# Side chains at the interface: a minibinder for a TIGR00725 family protein

The target is a TIGR00725 family protein.

Target sequence: MGLKNKRRIAIFGAGICDDEIYQLAYEVGRLLAPKAIVYTGGLGGVMEAASKGALEAGGLTVGILPGNRAQDANPYVLVPIITSMGEARNMILVKTAEVAIAISGSYGTLSEIALALKAWKPVIGLKTWPNIEGVTYVDTPEEAVAQAFEALKVTKEQI

Starting binder sequence: HHRFPVSGAADPEEIEEVLDYAERTLERVLKRAESAPDPDSPENKRIASRARSALRFVREFRRAQ

Co-folded model of the target and the binder:
């Protein structure tokens, strides 16, 4: 019913981040929540910030967790999915997402971007690894959300 | 115990659909590992084992809702 019309959008980003990046991720999550389910790896930093923004806006948040304990999720994950797959759970996150927004991050985020692109998933980049072919780069949370929904329109029309 | 925010914020039907999608995704992962050219390799056995564990969690989480 309602969920069948909401899109699945993943946020990639590091488990530790500074306040500036935290606020960008929070805003992305907040802006997505009216129309999308927010998926992350369920841990801290960018993942926590995006989950917080989405939850505080009344949205549904999902965490695809690397370990075997639901309590490892940040407090803003409504639905924890326990995989016990460690870093390999990133492929579950990628397969689940229809579009991804990568925010800042380091090599873990780069790996997620690569996995998403290999899986033919649109990737929006905000303050992240520059100049990756296939990534649509933006400068603000508002642009990131707008581009994510634009990517969903194109993908749906292609199929 | 503190219930996950699920009971206070989200539509139960939406949660159920999230769990259905997670289950279908994990079943696909499991089937791929079991149907691989070498399903008994250490990698494919590990993938299958972890997918089965994740499926059990999804089912347990659903029952607790």
């Amino acid at each position: 019913m309602g969920l069948k019309n909401k899109r699945r959008i993943a946020i990639f980003g590091a488990g530790i981040c500074d306040d500036e990046i935290y606020q960008l991720a929070y805003e992305v999550g907040r802006l997505l929540a009216p129309k999308a389910i927010v998926y992350t790896g369920g841990l801290g930093g960018v993942m926590e910030a995006a989950s917080k923004g989405a939850l505080e806006a009344g949205g549904l948040t999902v965490g695809i967790l690397p370990g075997n304990r639901a309590q490892d999720a940040n407090p803003y994950v409504l639905v924890p999915i326990i995989t016990s797959m460690g870093e390999a759970r990133n492929m579950i996150l990628v397969k689940t997402a229809e579009v991804a927004i990568a925010i800042s991050g380091s090599y873990g985020t780069l790996s997620e971007i690569a996995l998403a692109l290999k899986a033919w998933k649109p990737v929006i980049g905000l303050k992240t690894w520059p100049n990756i072919e296939g990534v649509t780069y933006v400068d603000t949370p508002e642009e990131a959300v707008a581009q994510a929904f634009e990517a969903l329109k194109v993908t749906k029309e292609q199929i | 115990h503190h219930r996950f925010p699920v009971s206070g914020a989200a539509d139960p039907e939406e949660i159920e659909e999230v769990l259905d999608y997670a289950e279908r995704t994990l079943e696909r992962v499991l089937k791929r590992a079991e149907s691989a050219p070498d399903p008994d390799s250490p990698e494919n056995k590990r993938i299958a084992s972890r997918a089965r564990s994740a499926l059990r969690f999804v089912r347990e989480f659903r029952r607790a809702q």

Nothing here is measured in a laboratory: every structure and every effect on binding is computed.

## The binder's helices and N-terminal loop

The first variant puts methionine in place of Ala22, in the binder's helix 1, and isoleucine in place of Phe57, in helix 2. The starting design has no reliable placement on the target, so neither old residue has contacts we can name. Could these swaps give a tighter predicted hold?

Prediction: No, a looser hold. The variant has no reliable placement either, and the starting design remains the incumbent, our best so far.

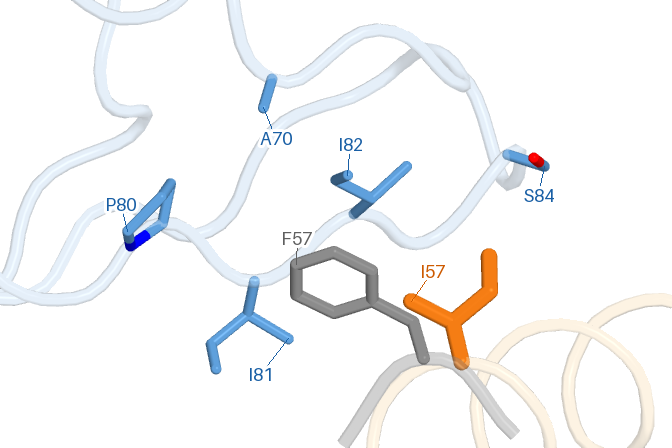
Isoleucine (orange) in place of the binder's Phe57 (gray), with target residues including Pro80, Ile81 and Ile82 in blue. Dashes in these pictures mark polar contacts in a single prediction; only those that persist from model to model count as bonds in the text.

With only valine in place of Phe57, is predicted binding increased, decreased or unchanged?

Prediction: Decreased. Losing a broad ring may cost packing surface, though there are no dependable contacts to confirm that.

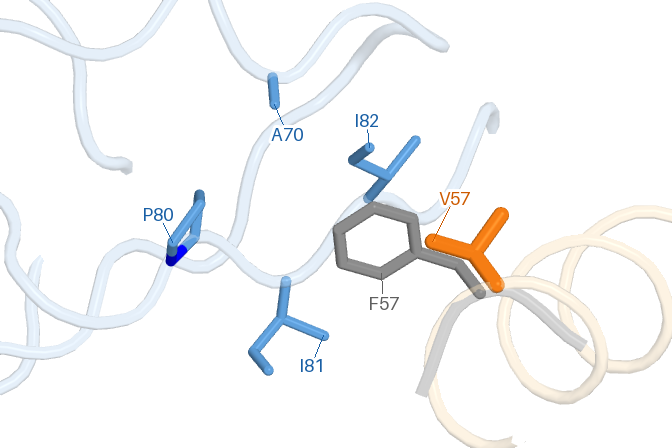
Valine in place of Phe57, with the target's Pro80, Ile81 and Ile82.

Does modelled binding get better or worse with glutamate in place of Pro5, in the loop, and isoleucine in place of Ala22?

Prediction: Worse, most likely. The complex stays uncertain, and the effects of the two swaps cannot be separated.

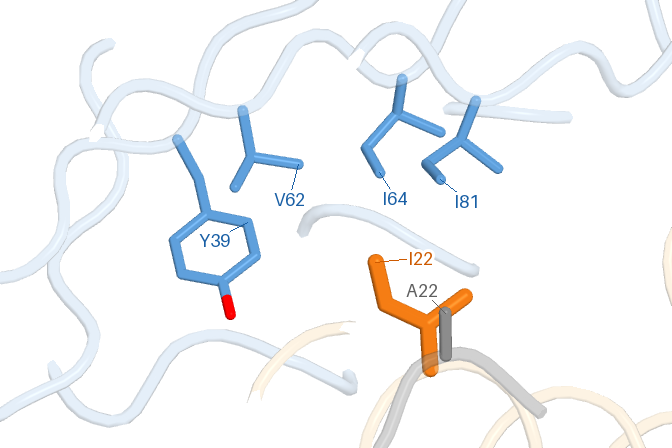
Isoleucine in place of Ala22, with the target's Tyr39, Val62, Ile64 and Ile81.

Could aspartate in place of Glu17 and isoleucine in place of Val18, both in helix 1, tighten the computed hold?

Prediction: No, it loosens. Each swap keeps its chemical class while changing size, but no trustworthy pose explains the loss.

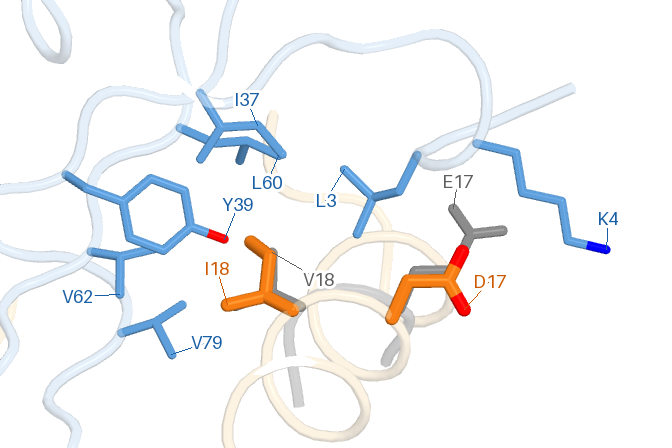
Aspartate in place of Glu17 and isoleucine in place of Val18, with the target's Lys4, Ile37, Leu60 and Val62.

How would you classify the expected effect of lysine in place of the loop's Phe4, with threonine in place of Ile15 in helix 1?

Prediction: Decreased binding. Both swaps trade hydrophobic surface for polarity, a possible cause that the uncertain structure cannot verify.

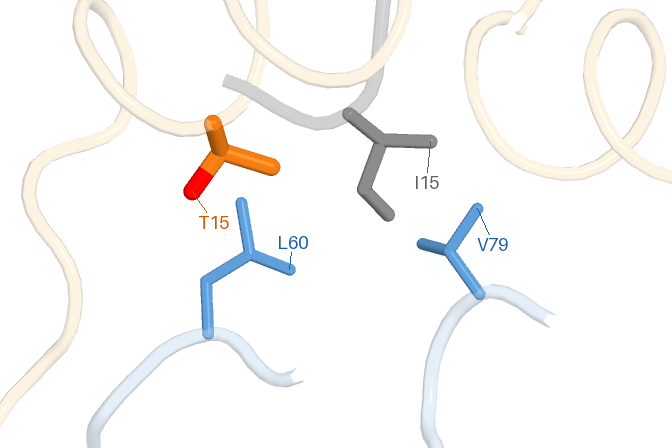
Threonine in place of Ile15, with the target's Leu60 and Val79.

Would you expect better or worse binding with glutamate in place of the loop's Ala9 and proline in place of Tyr21 in helix 1?

Prediction: Worse, most likely. Placement remains unresolved. Proline lacks the backbone hydrogen a helix needs, so it is a suspect, but glutamate may contribute.

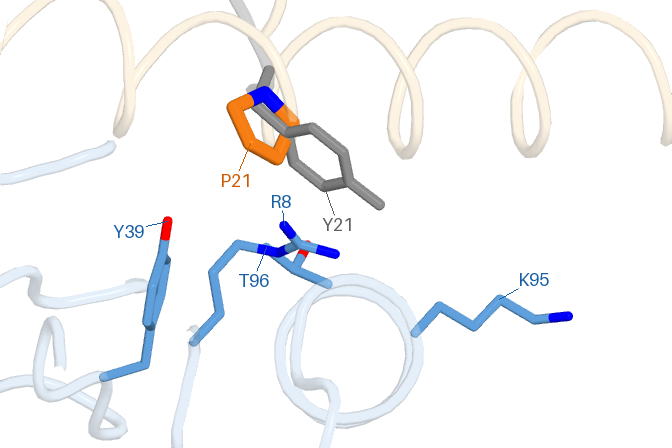
Proline in place of Tyr21, with the target's Arg8, Tyr39, Lys95 and Thr96.

## Helix 2 and the rest of the binding face

Could isoleucine in place of Phe61, near the end of helix 2, strengthen the predicted hold?

Prediction: No, it weakens. A branched side chain may substitute poorly for the flat ring, although the contacts are too uncertain to say.

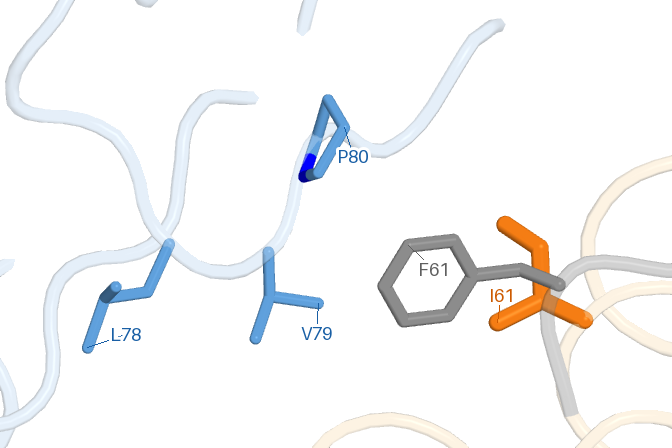
Isoleucine in place of Phe61, with the target's Leu78, Val79 and Pro80.

Serine in place of Ala51 adds a hydroxyl group to helix 2. Is computed binding increased, decreased or unchanged?

Prediction: Increased, and this variant becomes the incumbent. The binder now adopts a credible pose, with Ser51 just grazing the target's Met85. So faint a contact hardly explains the gain, which may be indirect.

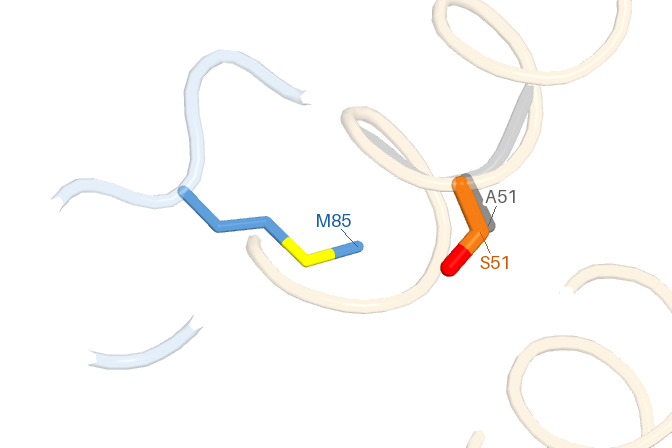
Serine in place of Ala51, with the target's Met85.

In the incumbent, Tyr21 hydrogen-bonds to the target's Arg8 and rests against that residue and Thr96. The binder's Val58, in helix 2, meets the target's Ile81. Is modelled binding better or worse with tryptophan in place of Tyr21 and proline in place of Val58?

Prediction: Far worse, most likely. The pose is no longer reliable. Tryptophan lacks tyrosine's hydroxyl and proline may distort helix 2; either could be responsible.

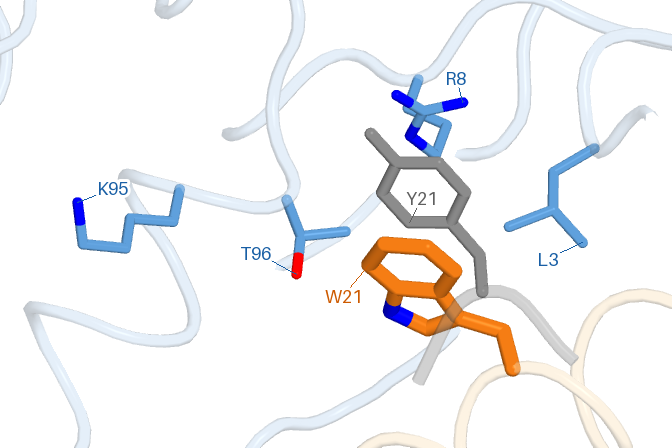
Tryptophan in place of Tyr21, with the target's Arg8, Lys95 and Thr96.

Ala10, in the binder's loop, only brushes the target's Leu60 and Leu78. Could tyrosine in place of Ala10 give a firmer predicted hold?

Prediction: No, a looser one. The binder loses its defined placement, perhaps because the loop has little room for a ring.

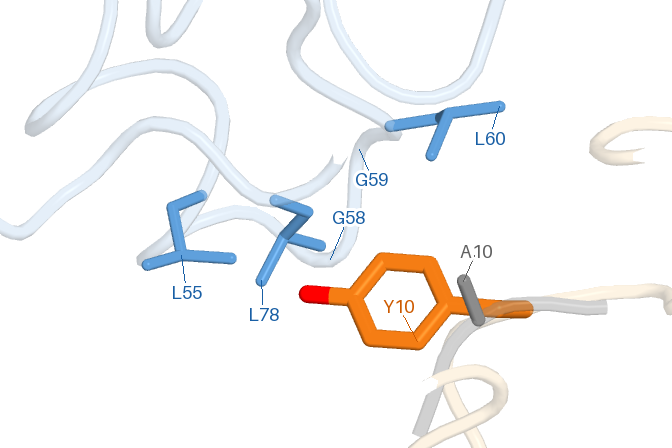
Tyrosine in place of Ala10, with the target's Leu55, Leu60 and Leu78.

The binder's Val18 nestles against the target's Ile37, Leu60 and Val62, a hydrophobic patch on its strands. Does leucine in place of Val18 increase computed binding, decrease it or leave it unchanged?

Prediction: A large decrease, with no dependable pose. Both residues are hydrophobic, so the likely problem is leucine's longer, differently branched shape.

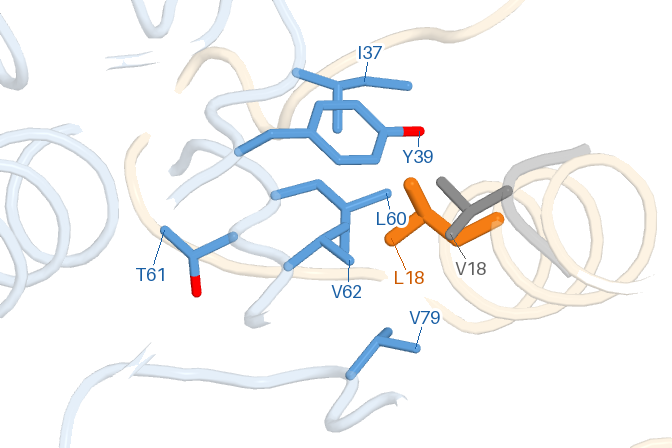
Leucine in place of Val18, overlaid on the earlier design's pose, with the target's Ile37, Leu60, Val62 and Val79.

Thr25, in helix 1, lightly touches the target's Ile92, Lys95 and Thr96, while the binder's Phe57 lies across the target's Pro80, Ile81 and Ile82. Should we expect better or worse binding from methionine in place of Thr25 and histidine in place of Phe57?

Prediction: Far better, most likely, and both swaps join the incumbent. Met25 leans on the target's Lys95, and His57 keeps only the packing against the target's Ile82. Elsewhere, the binder's Ala22 gains contact with the target's Ile81, its Leu26 leaves the target's Ile92, and its Arg32 no longer sits near the target's similarly charged Lys95. Methionine's flexible reach and reduced charge repulsion may help, but neither swap can take the credit alone.

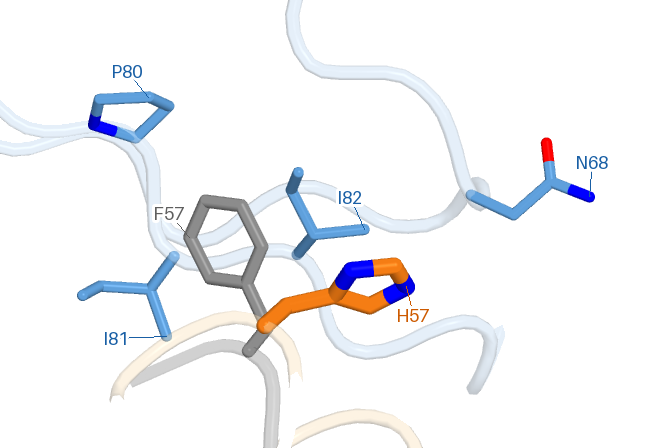
Histidine in place of Phe57, with the target's Asn68, Pro80, Ile81 and Ile82.

In the binder's helix 2, Ile47 makes no lasting target contact, while Arg50 hydrogen-bonds to the backbone of the target's Ser84 and lies against its Met85. Could leucine in place of Ile47 and alanine in place of Arg50 tighten the modelled hold?

Prediction: Yes, a tighter hold, and both swaps are carried forward. Leu47 reaches the target's Met85, and Ala50 fits against the target's Ser84 and Met85. Close nonpolar packing on this loop may outweigh the lost hydrogen bond, although the gain belongs to the pair.

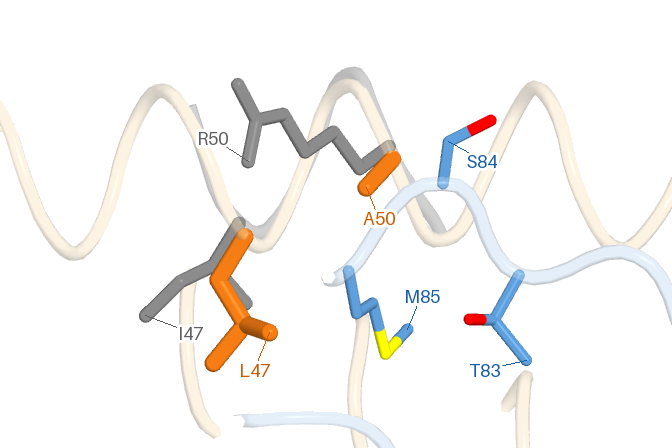
Leucine in place of Ile47 and alanine in place of Arg50, with the target's Thr83, Ser84 and Met85.

## Along helix 1

The binder's Ala22 sits against the target's Ile81, while its Lys31 has no consistent partner on the target. With leucine in place of Ala22 and histidine in place of Lys31, is predicted binding increased, decreased or unchanged?

Prediction: Greatly decreased, and the placement becomes uncertain. Leucine may overfill a space suited to alanine's methyl group, though the histidine cannot be ruled out.

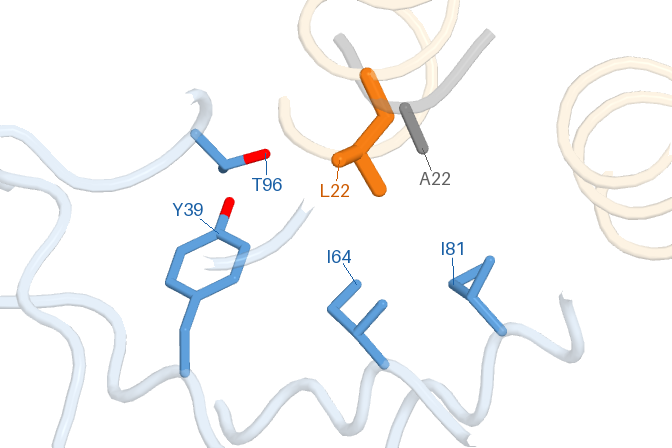
Leucine in place of Ala22, with the target's Tyr39, Ile64, Ile81 and Thr96.

Now pair leucine in place of Ala22 with phenylalanine in place of Ala10, the loop residue that skims the target's Leu78. Does computed binding get better or worse?

Prediction: Much worse, most likely, again without a trustworthy pose. Both alanines give way to bulky residues, so crowding is plausible at either site.

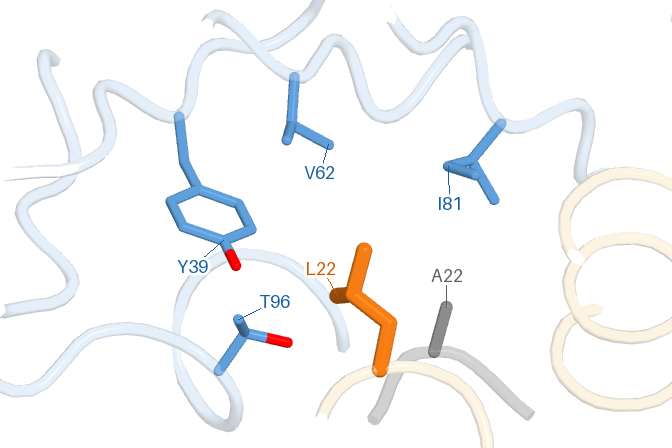
Leucine in place of Ala22, with the target's Tyr39, Val62, Ile81 and Thr96.

The binder's Glu17 makes glancing contact with the target's Lys4. Could aspartate in place of Glu17, by itself, tighten the predicted hold?

Prediction: No, the hold stays similar, and the incumbent stands. Asp17 brushes the target's Gly2 and Asn5, and the binder's Val18 loses its packing with the target's Val79. Position 17 seems peripheral, which hints that isoleucine at 18 causes the earlier paired loss, albeit in a different design.

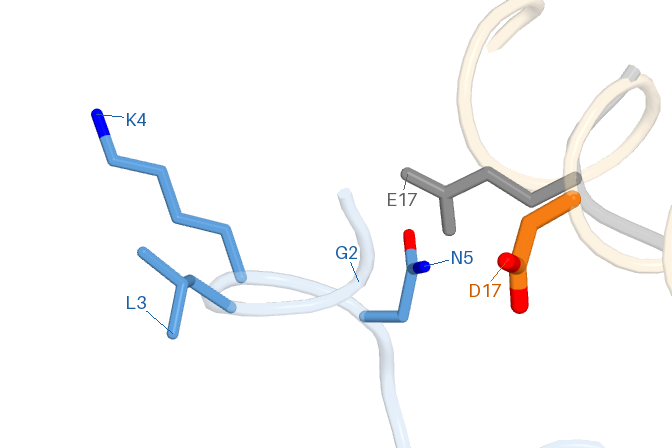
Aspartate in place of Glu17, with the target's Gly2, Leu3, Lys4 and Asn5.

Ala22 still rests on the target's Ile81, and the binder's Arg32 has no stable target contact. How would you classify the expected effect of leucine in place of Ala22 with glutamate in place of Arg32?

Prediction: Sharply decreased binding. Leu22 still meets the target's Ile81 and Glu32 grazes the target's Lys95, but the pose shifts. The binder's Val18 trades the target's Val62 and Val79 for Leu60, and the binder's Leu47 leaves the target's Met85. New packing by the binder's Leu26 and Val29, against the target's Ile92 and Lys95 respectively, does not compensate. Leucine probably pushes helix 1 out of position.

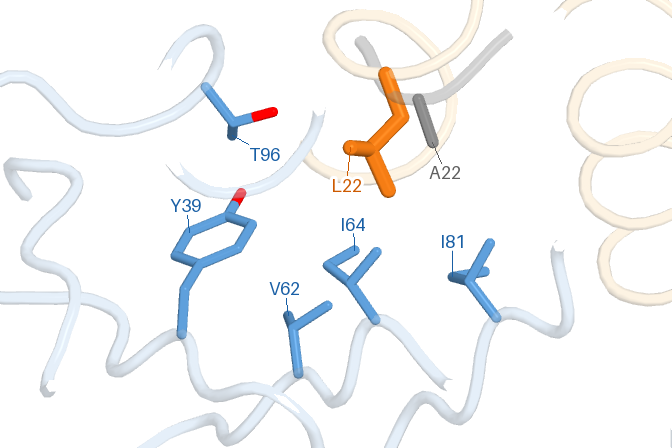
Leucine in place of Ala22, with the target's Tyr39, Val62, Ile64 and Ile81.

The binder's Val29 only just reaches the target's Met85 and Ile92. Is modelled binding better or worse with tryptophan in place of Val29?

Prediction: Worse, most likely. Trp29 presses against the target's Met85, Met91 and Ile92. The binder's Met25 gains the target's Thr96, while its Val18 loses the target's Val79. These contacts do not clearly explain the loss, though the large ring may disturb how the helix sits.

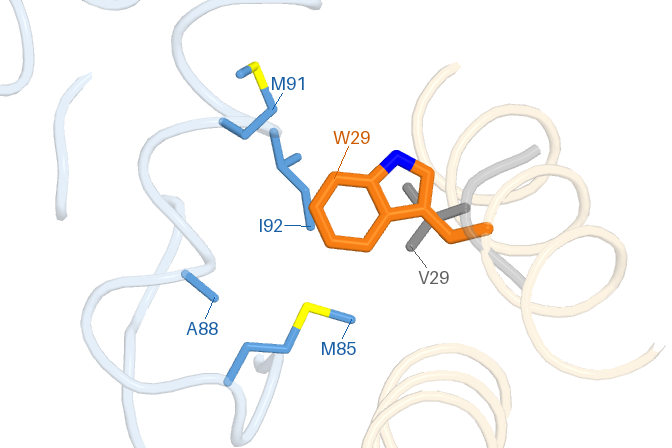
Tryptophan in place of Val29, with the target's Met85, Ala88, Met91 and Ile92.

The binder's Glu14 lies against the target's Lys6 and forms a salt bridge with it. Could leucine in place of Glu14 give a tighter computed hold?

Prediction: No, the hold stays about the same, and Glu14 is kept. Leu14 contacts the target's Lys6, Ile37 and Leu60, so hydrophobic packing may roughly repay the lost salt bridge.

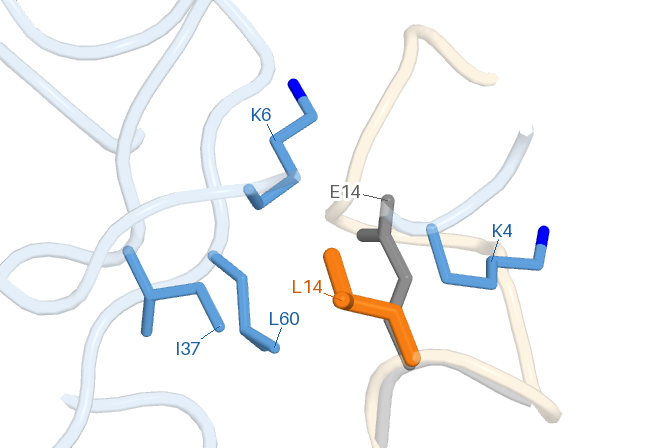
Leucine in place of Glu14, with the target's Lys4, Lys6, Ile37 and Leu60.

## The whole interface

The best design overall carries methionine in place of Thr25, leucine in place of Ile47, alanine in place of Arg50, serine in place of Ala51 and histidine in place of Phe57. It is predicted to bind far better than the start, with a confidently modelled interface.

Final binder sequence: HHRFPVSGAADPEEIEEVLDYAERMLERVLKRAESAPDPDSPENKRLASASRSALRHVREFRRAQ

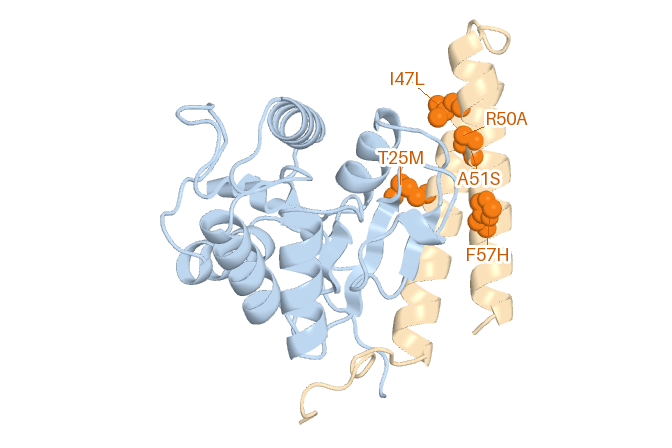
The final complex, with the target pale blue, the binder pale orange and side chains that differ from the start as orange spheres.

What does this target want from a binder? Against its strands, the predictions favor closely fitted nonpolar residues from helix 1: Ile15 on the target's Val79, Val18 on the target's Ile37, Val62 and Val79, and a small Ala22 on the target's Ile81. Around them, the binder's Tyr21 hydrogen-bonds to the target's Arg8, and its flexible Met25 reaches the target's Ile92 and Lys95. The binder's Glu14 pairs with the target's Lys6, though leucine serves about equally well.

On helix 2, the favored design sets Leu47 and a small Ala50 against the target's loop around Met85, with Ser51 alongside. The binder's Ala54, His57 and Val58 meet the target's Thr83, Ile82 and Ile81 respectively, and its aromatic Phe61 covers the target's Val79 and Pro80. In the binder's loop, Phe4 rests on the target's Glu56, and Ala9 makes a backbone hydrogen bond with the target's Gly58.

The predictions argue against extra bulk at binder positions 10, 18 and 29, and against trading the ring for valine at 57 or isoleucine at 61. On the evidence of paired swaps only, they also disfavor larger residues at 22 and proline within the helices. Above all, they favor side chains sized to the space available, since added contact alone does not ensure better predicted binding.